# Design review: a nanobody against a bacterial glutaredoxin domain-containing protein

The target is a bacterial glutaredoxin domain-containing protein.

Target sequence: MIIYVYSKCSTCQQAIRFLKQKKLFFTCKEILEQAPSLQELQKMFHYQNENLKKLFNTSGKLYRELQIAEKMPSLTKEDALVLLSKHGMLVKRPFFLGEGFGLVGFKEEEWNYYL

Starting nanobody, numbered sequentially along the chain: EVQLVESGGGLVQPGGSLRLSCAASGFTDGIFLMSWVRQAPGKGLEWIGRIKVADRVDYNPSLKSLVTISRDNSKNTLYLQMNSLRAEDTATYYCARDPPGGGGRGFAFDIWGQGTTVTVSS

Predicted starting complex, target first:
Amino acid sequence: MIIYVYSKCSTCQQAIRFLKQKKLFFTCKEILEQAPSLQELQKMFHYQNENLKKLFNTSGKLYRELQIAEKMPSLTKEDALVLLSKHGMLVKRPFFLGEGFGLVGFKEEEWNYYL
Amino acid sequence: EVQLVESGGGLVQPGGSLRLSCAASGFTDGIFLMSWVRQAPGKGLEWIGRIKVADRVDYNPSLKSLVTISRDNSKNTLYLQMNSLRAEDTATYYCARDPPGGGGRGFAFDIWGQGTTVTVSS
């Protein structure tokens, strides 16, 4: 299982503590150093019921600077996923890929349902 | 493409035990979030429990002492062990897949088996 985090983000730190408390094995990657791959983003898109907005860090500076909210109605899934793969700070974090499921953002109730 | 097939149902006496199986095929991402659900004649669906990552299981609190859910990954098969069976456990038993994401959707199963019938009668 793999998780992409921003190490200074408190929500990401909560997710790491949650996984360690459950004694689960996972690979942790810094999202600033490595965005999720296109294949990983395609999997997460599927797991998030094909909701593109869920994959975006909508509260982030880059999201605002690129005016993603205004572009979202016309943005194809292909272009959006490529964009996310090039800019880790656009990706909603924590970004967790399990075996047969995926989670974005940390909510303990949701994470307990899968983990 | 993906299929779930329950088996192991039948007639059993009160106080008896039974193990149901759910054979899964066609799952490219494996079998990670699966539930057992039952429906007694003329009644609604009752969730029994869910097996999740690392074989952890959440049970319906009212059934927790009567059932055990397990998995054999080498056979892509889930099991439901039932003990101390009573007439009220007479039902059709299903295995079902939870959707693989999207948070808090609970019981929105997207793939179901056809069910196996358990009758508890003396």
């Amino acid at each position: 299982m793999i998780i992409y985090v921003y190490s200074k983000c408190s929500t990401c730190q909560q997710a790491i503590r949650f996984l360690k408390q459950k004694k689960l094995f996972f690979t942790c990657k810094e999202i600033l150093e490595q965005a999720p791959s296109l294949q990983e983003l395609q999997k997460m898109f599927h797991y998030q019921n094909e909701n593109l907005k869920k994959l975006f860090n909508t509260s982030g500076k880059l999201y605002r600077e690129l005016q993603i909210a205004e572009k979202m109605p016309s943005l194809t899934k292909e272009d959006a996923l490529v964009l996310l793969s090039k800019h880790g700070m656009l990706v909603k974090r924590p970004f967790f890929l399990g075996e047969g499921f995926g989670l974005v953002g940390f909510k303990e109730e949701e994470w307990n349902y899968y983990l | 493409e993906v299929q779930l097939v329950e088996s192991g149902g039948g007639l059993v006496q009160p106080g008896g035990s039974l193990r149901l199986s759910c054979a899964a095929s066609g799952f490219t991402d494996g079998i990670f979030l699966m539930s057992w659900v039952r429906q007694a004649p003329g009644k609604g669906l009752e969730w029994i429990g869910r097996i999740k990552v690392a074989d952890r299981v959440d049970y319906n609190p009212s059934l927790k002492s009567l059932v055990t859910i397990s998995r054999d990954n080498s056979k892509n098969t889930l099991y439901l062990q039932m003990n101390s069976l009573r007439a009220e456990d007479t039902a059709t038993y299903y295995c079902a897949r939870d959707p693989p994401g999207g948070g808090g959707r609970g019981f929105a199963f997207d793939i179901w088996g056809q069910g196996t019938t358990v009758t508890v009668s003396s």

All structures and outcomes here are computed predictions, untested by experiment.

## The CDR1 and CDR2 surface

The first variant, p.Leu33Phe, replaces a CDR1 leucine that rests against target Tyr113 and Tyr114. Predicted binding drops sharply, and the starting design remains the parent sequence. The variant cannot be placed reliably on the target, so it is only an inference that the larger ring crowds the tyrosines.

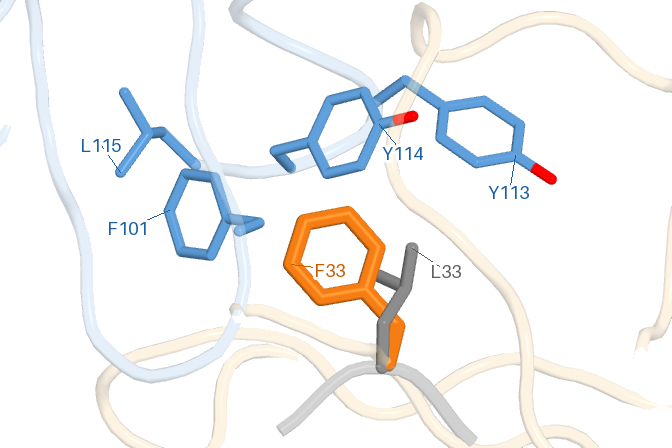
p.Leu33Phe laid onto the parent's pose near target Phe101, Tyr113, Tyr114 and Leu115, with the old side chain gray, the new one orange and target residues blue. Only one of the repeated predictions is pictured each time, with dashes for its possible hydrogen bonds; a bond that most other predictions lack is treated as absent in the text.

In p.Asp29Glu + p.Ala54Arg, the original aspartate hydrogen-bonds to target Tyr47 and lies against target Gly100, while the alanine grazes target Leu24. The pair is likely an improvement and becomes the parent sequence. Binder Glu29 keeps the aspartate's contacts, adding a salt bridge to target Lys43 and a hydrogen bond to the target's Gly100 backbone. Binder Arg54 forms a salt bridge with target Glu99, though binder Val53 leaves target Leu24. Longer side chains reaching opposite charges probably explain the gain, but neither replacement can be credited alone.

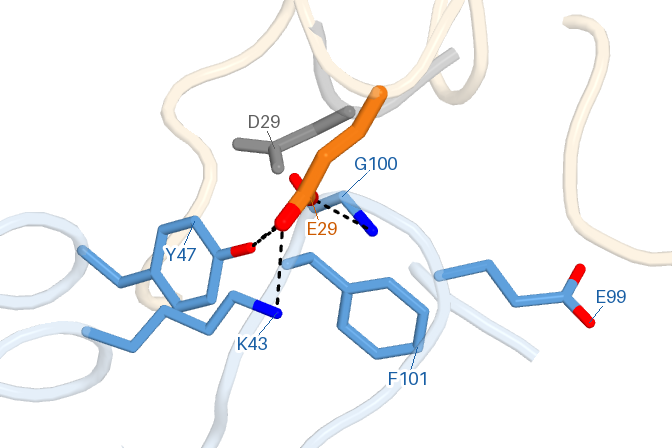
p.Asp29Glu with target Lys43, Tyr47, Glu99 and Gly100.

## CDR3 and the target's tyrosines

The replacement p.Asp98Pro removes an aspartate that touches and hydrogen-bonds to target Tyr113. With proline swapped in, the nanobody ends up a stronger predicted binder, and the change is carried forward. Proline keeps the packing without the hydrogen bond. It may stiffen the base of CDR3 or avoid the cost of partly burying a charge.

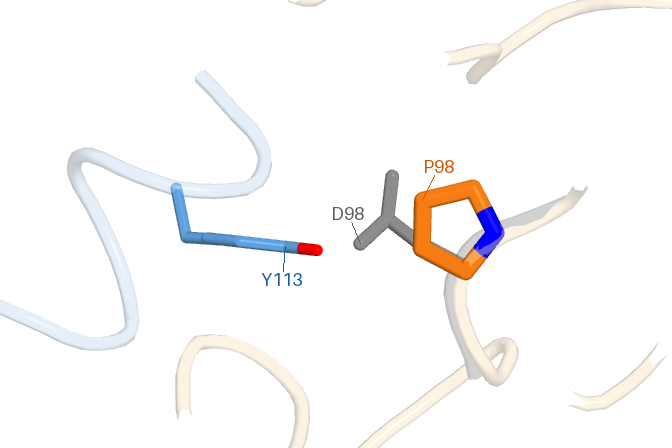
p.Asp98Pro beside target Tyr113.

In p.Gly101Tyr, the original glycine hydrogen-bonds through its backbone to target Tyr114 and the backbone of target Tyr47. The change seems to hurt predicted binding. The tyrosine meets target Asn49 and keeps the Tyr114 bond but loses the one to Tyr47. Binder Arg50, Pro99 and Pro100 also lose hydrogen bonds, suggesting that the loop shifts to fit the ring.

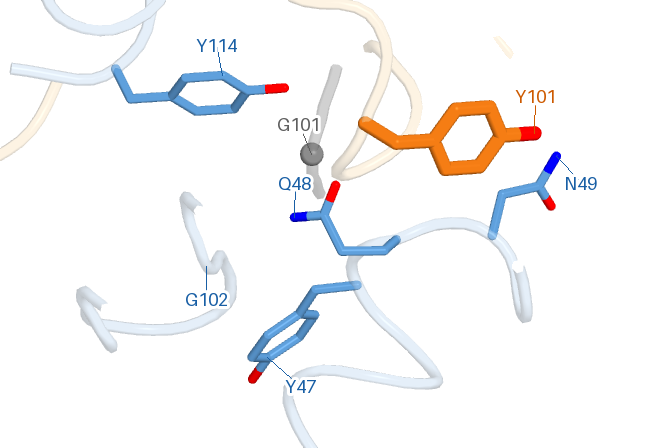
p.Gly101Tyr among target Tyr47, Gln48, Asn49 and Tyr114.

The variant p.Gly101Ala + p.Gly103Ile alters that same glycine and another whose backbone bonds to target Tyr114. Modelled binding deteriorates versus the parent sequence. Alanine retains the bond to target Tyr114 but not to Tyr47, while isoleucine gives up its position's bond and only brushes target Tyr113. Either side chain could be disturbing the backbone's fit.

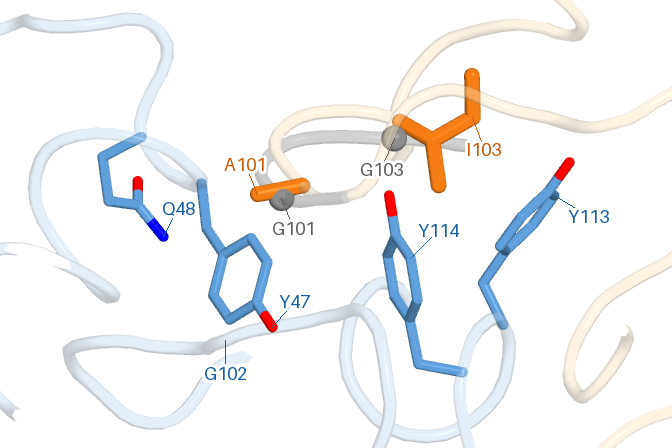
p.Gly101Ala + p.Gly103Ile with target Tyr47, Gln48, Tyr113 and Tyr114.

With p.Pro100Phe, the binder loses a proline that sits against target Tyr47 and bonds backbone to backbone with target Gly102. The prediction places this variant far below the parent sequence. Phenylalanine contacts target His46 and Tyr47, but the backbone bond disappears. Binder Gly102 switches from target Glu110 to Tyr114, and binder Gly103 loses its bond, so the bulky ring probably displaces the loop.

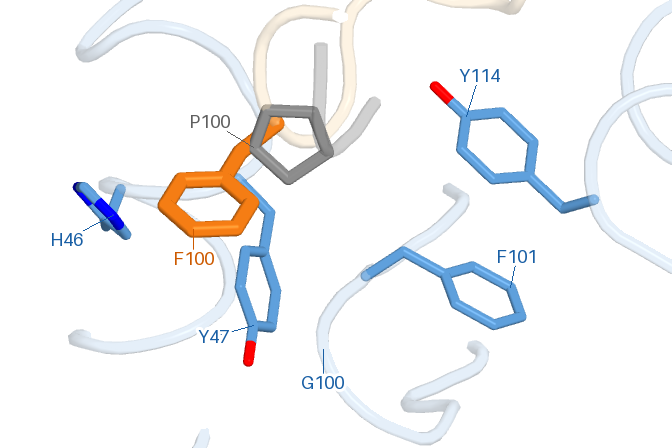
p.Pro100Phe near target His46, Tyr47 and Tyr114.

## Around the target's C-terminal end

The replacement p.Gly104Ser changes a glycine that only skims target Tyr113. Predicted binding stays level, and the parent sequence is retained. Serine makes the same marginal contact, so a small side chain appears tolerated without contributing.

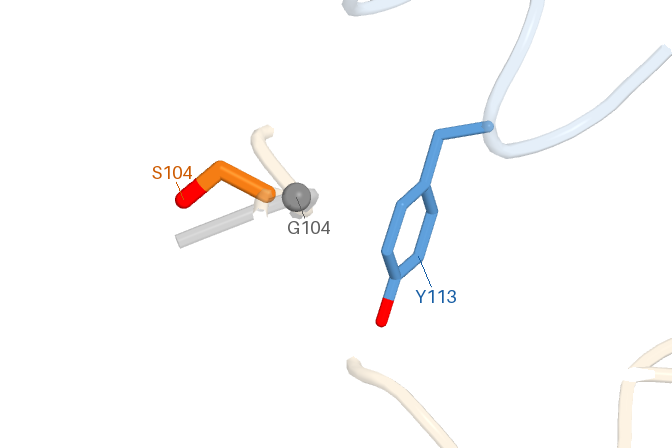
p.Gly104Ser beside target Tyr113.

In CDR2, p.Lys52Tyr replaces a lysine that bonds to the target's Asn112 backbone, lies against its Tyr114 and Leu115, and sits near its like-charged Lys22. This is likely a wash and is not kept. Tyrosine preserves the bond and packing without the charge conflict. Binder Glu29, Pro98 and Gly101 gain contacts while binder Arg50, Val53 and Arg56 lose some, and these effects may cancel.

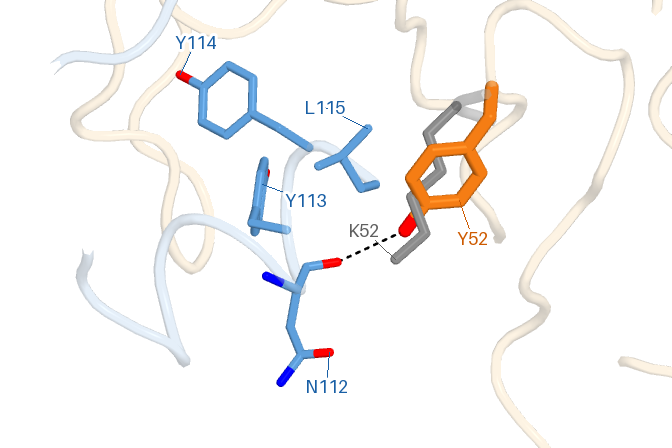
p.Lys52Tyr with target Asn112, Tyr113, Tyr114 and Leu115.

The variant p.Gly104Met returns to the glycine that skims target Tyr113. Swap in methionine and the nanobody is expected to bind more weakly. The side chain lies against target Glu109 and Tyr113, and the bond to target Glu110 passes from binder Gly102 to Gly103. The added packing apparently does not repay the loop's rearrangement.

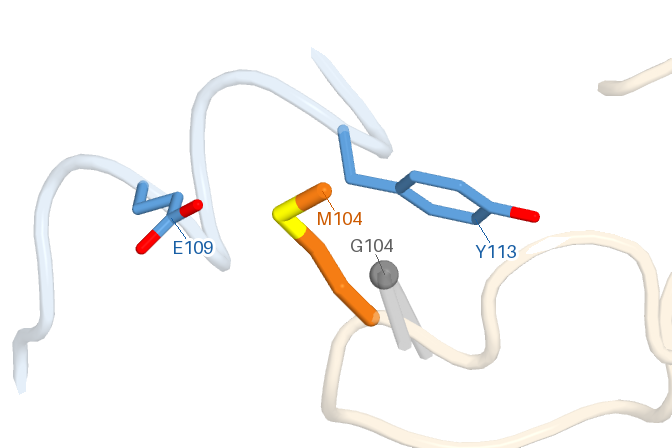
p.Gly104Met near target Glu109 and Tyr113.

In p.Gly103Pro, the outgoing glycine's backbone bonds to target Tyr114. The change seems to hurt modelled binding badly. Proline scarcely reaches target Tyr113, and backbone bonds are lost here and from binder Pro99 and Pro100. Binder Gly102 trades target Glu110 for Tyr114. Proline lacks an amide hydrogen and restricts backbone angles, which plausibly excludes the shape glycine allows.

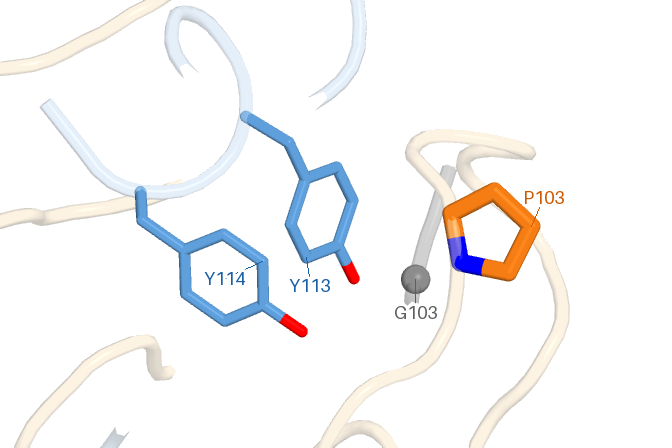
p.Gly103Pro beside target Tyr113 and Tyr114.

## The CDR3 loop and neighbouring CDR1

The variant p.Phe32Ile + p.Pro100Phe replaces a CDR1 ring resting on target Glu99 and the proline that contacts target Tyr47 and Gly102. Computed binding deteriorates steeply versus the parent sequence. No dependable bound arrangement emerges. Since p.Pro100Phe is already very damaging alone, the isoleucine's effect remains unknown.

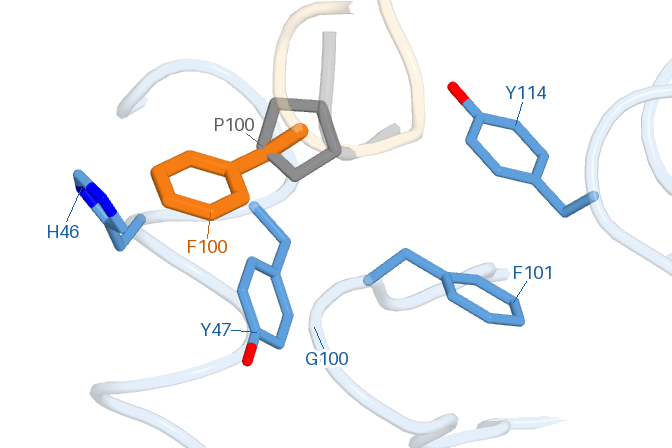
p.Pro100Phe with target His46, Tyr47, Gly100 and Phe101.

In p.Pro98Trp + p.Pro100Trp, the first proline lies against target Tyr113 and the second contacts target Tyr47 and Gly102. The prediction ranks the pair far below the parent sequence. Its position on the target is too uncertain to assign contacts. Two large rings may overfill the space while also removing the prolines' restraint on the loop.

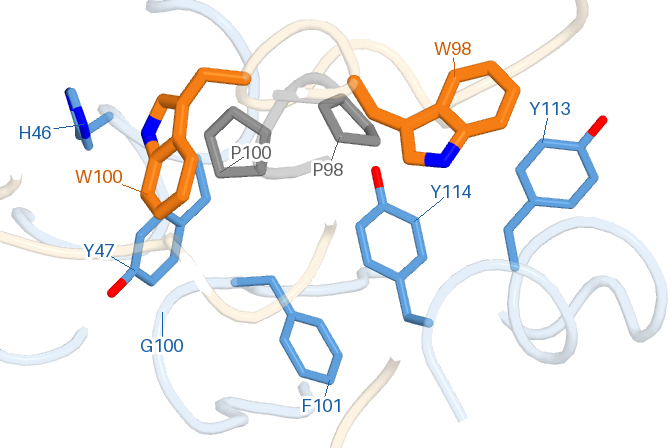
p.Pro98Trp + p.Pro100Trp near target His46, Tyr47, Tyr113 and Tyr114.

Next, p.Gly103Ile appears alone, replacing the glycine bonded to target Tyr114. Predicted binding drops sharply. Isoleucine settles against target Glu110 and Tyr113, but the Tyr114 bond moves to binder Gly102. Binder Arg50 and Pro99 lose hydrogen bonds, and binder Pro100 leaves target Tyr47. Bulk here seems to unseat the loop, although the contacts do not explain why the earlier pairing with p.Gly101Ala suffers less.

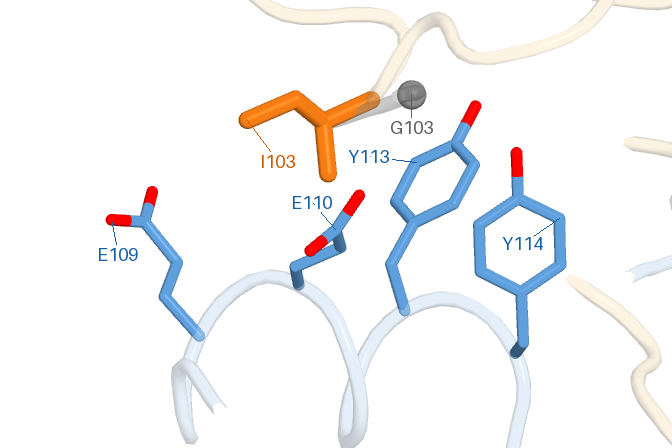
p.Gly103Ile among target Glu109, Glu110, Tyr113 and Tyr114.

The replacement p.Gly102Leu changes the binder glycine whose backbone bonds to target Glu110. It is likely a major setback. The complex is not modelled with confidence, so crowding by leucine is only a possible cause.

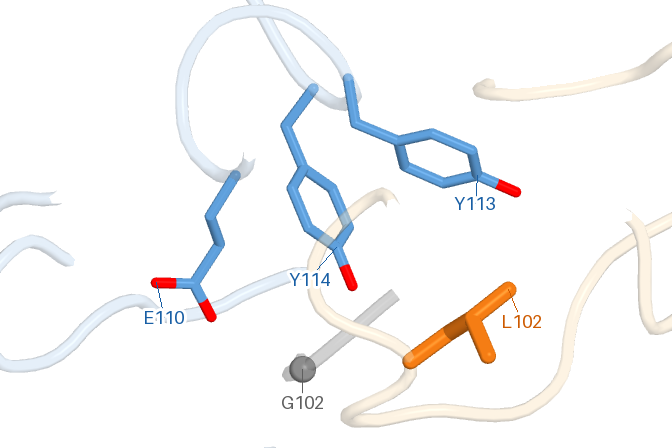
p.Gly102Leu with target Glu110, Tyr113 and Tyr114.

The variant p.Gly102Ser puts a smaller residue at that same contact with target Glu110. With serine swapped in, the nanobody ends up a far weaker predicted binder. Again there is no reliable placement. That both a small polar and a larger nonpolar residue fare poorly suggests a need for glycine's backbone freedom or very close approach.

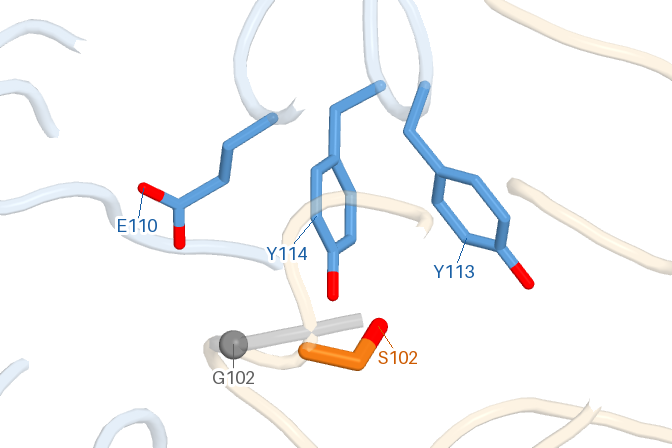
p.Gly102Ser laid onto the parent's pose near target Glu110, Tyr113 and Tyr114.

In p.Pro100Trp + p.Gly104Met, the proline contacts target Tyr47 and Gly102, and the glycine grazes target Tyr113. The combination seems to hurt predicted binding severely. Tryptophan meets target His46 and Tyr47, and methionine meets target Glu109 and Glu110. However, binder positions 99, 100 and 102 lose backbone bonds, and binder Pro98 leaves target Tyr113. Side-chain packing again appears a poor substitute for backbone fit.

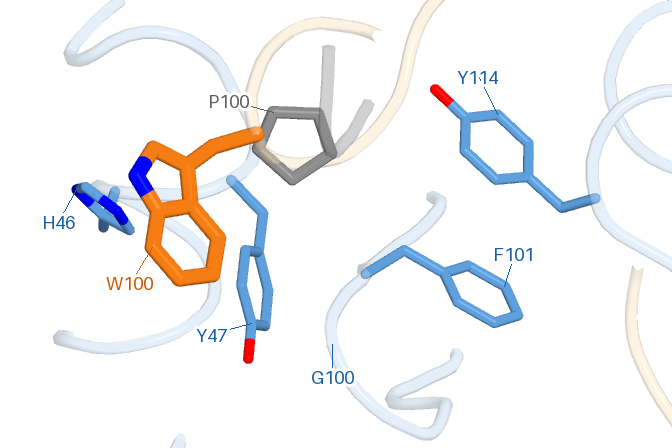
p.Pro100Trp near target His46, Tyr47, Phe101 and Tyr114.

The replacement p.Pro100Gln changes the same proline, with its packing against target Tyr47 and backbone bond to target Gly102. Predicted binding improves over the parent sequence, and the glutamine is carried forward. It keeps both contacts and adds a hydrogen bond to the target's Gly100 backbone. Binder Gly101, Gly102 and Gly103 gain bonds to target Gln48, Tyr114 and Glu110, respectively. In exchange, binder Lys52 and Gly101 lose contacts with target Tyr114, and binder Arg56 loses a bond to target Leu115. A slim, flexible polar side chain probably fits where aromatic rings disturb the backbone pairing.

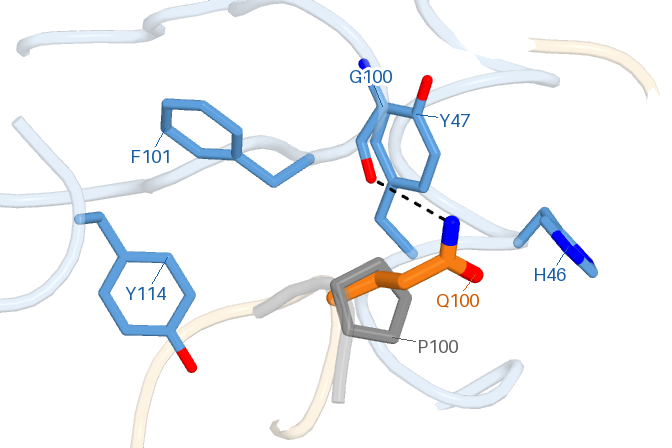
p.Pro100Gln with target His46, Tyr47, Gly100 and Phe101.

## The CDR2 edge

In p.Arg56Lys, the original arginine bonds to the backbone of target Lys22 and rests against target Lys22 and Leu24. The prediction places the variant level with the parent sequence, which is retained. Lysine loses those contacts and simply sits near the like charge of target Lys22, suggesting that this edge contributes little.

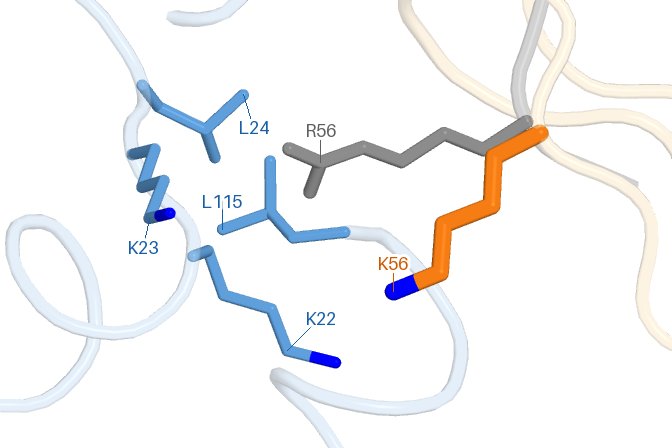
p.Arg56Lys near target Lys22, Lys23, Leu24 and Leu115.

## The whole interface

The best design carries p.Asp29Glu + p.Ala54Arg + p.Asp98Pro + p.Pro100Gln. It is predicted to bind far better than the starting nanobody, with a confidently modelled interface.

Final sequence: EVQLVESGGGLVQPGGSLRLSCAASGFTEGIFLMSWVRQAPGKGLEWIGRIKVRDRVDYNPSLKSLVTISRDNSKNTLYLQMNSLRAEDTATYYCARPPQGGGGRGFAFDIWGQGTTVTVSS

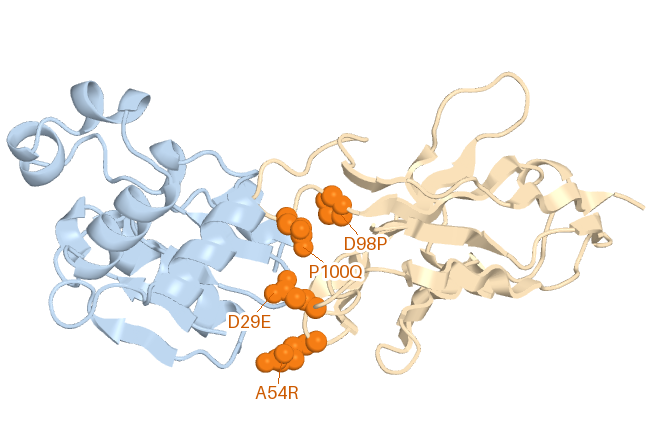
The final complex, with the target pale blue, the binder pale orange and side chains that differ from the start as orange spheres.

The predictions favor a CDR3 that lays its backbone against target Tyr47, Gln48, Gly102, Glu110 and Tyr114. On the binder, that means proline at 98 against target Tyr113, glutamine at 100 to bond with the target's backbone, glycines at 101 through 103, and glycine or serine at 104. They also favor binder Glu29 and Arg54, tested only together, opposite target Lys43 and Glu99. Binder position 33 does better with leucine than phenylalanine, while 52 accepts lysine or tyrosine and 56 accepts arginine or lysine.

The predictions disfavor aromatic rings at binder position 100, replacement of the glycines at 101 through 103, and a long side chain at 104. Such changes often add packing, but appear to disturb the backbone hydrogen bonds that seat the loop.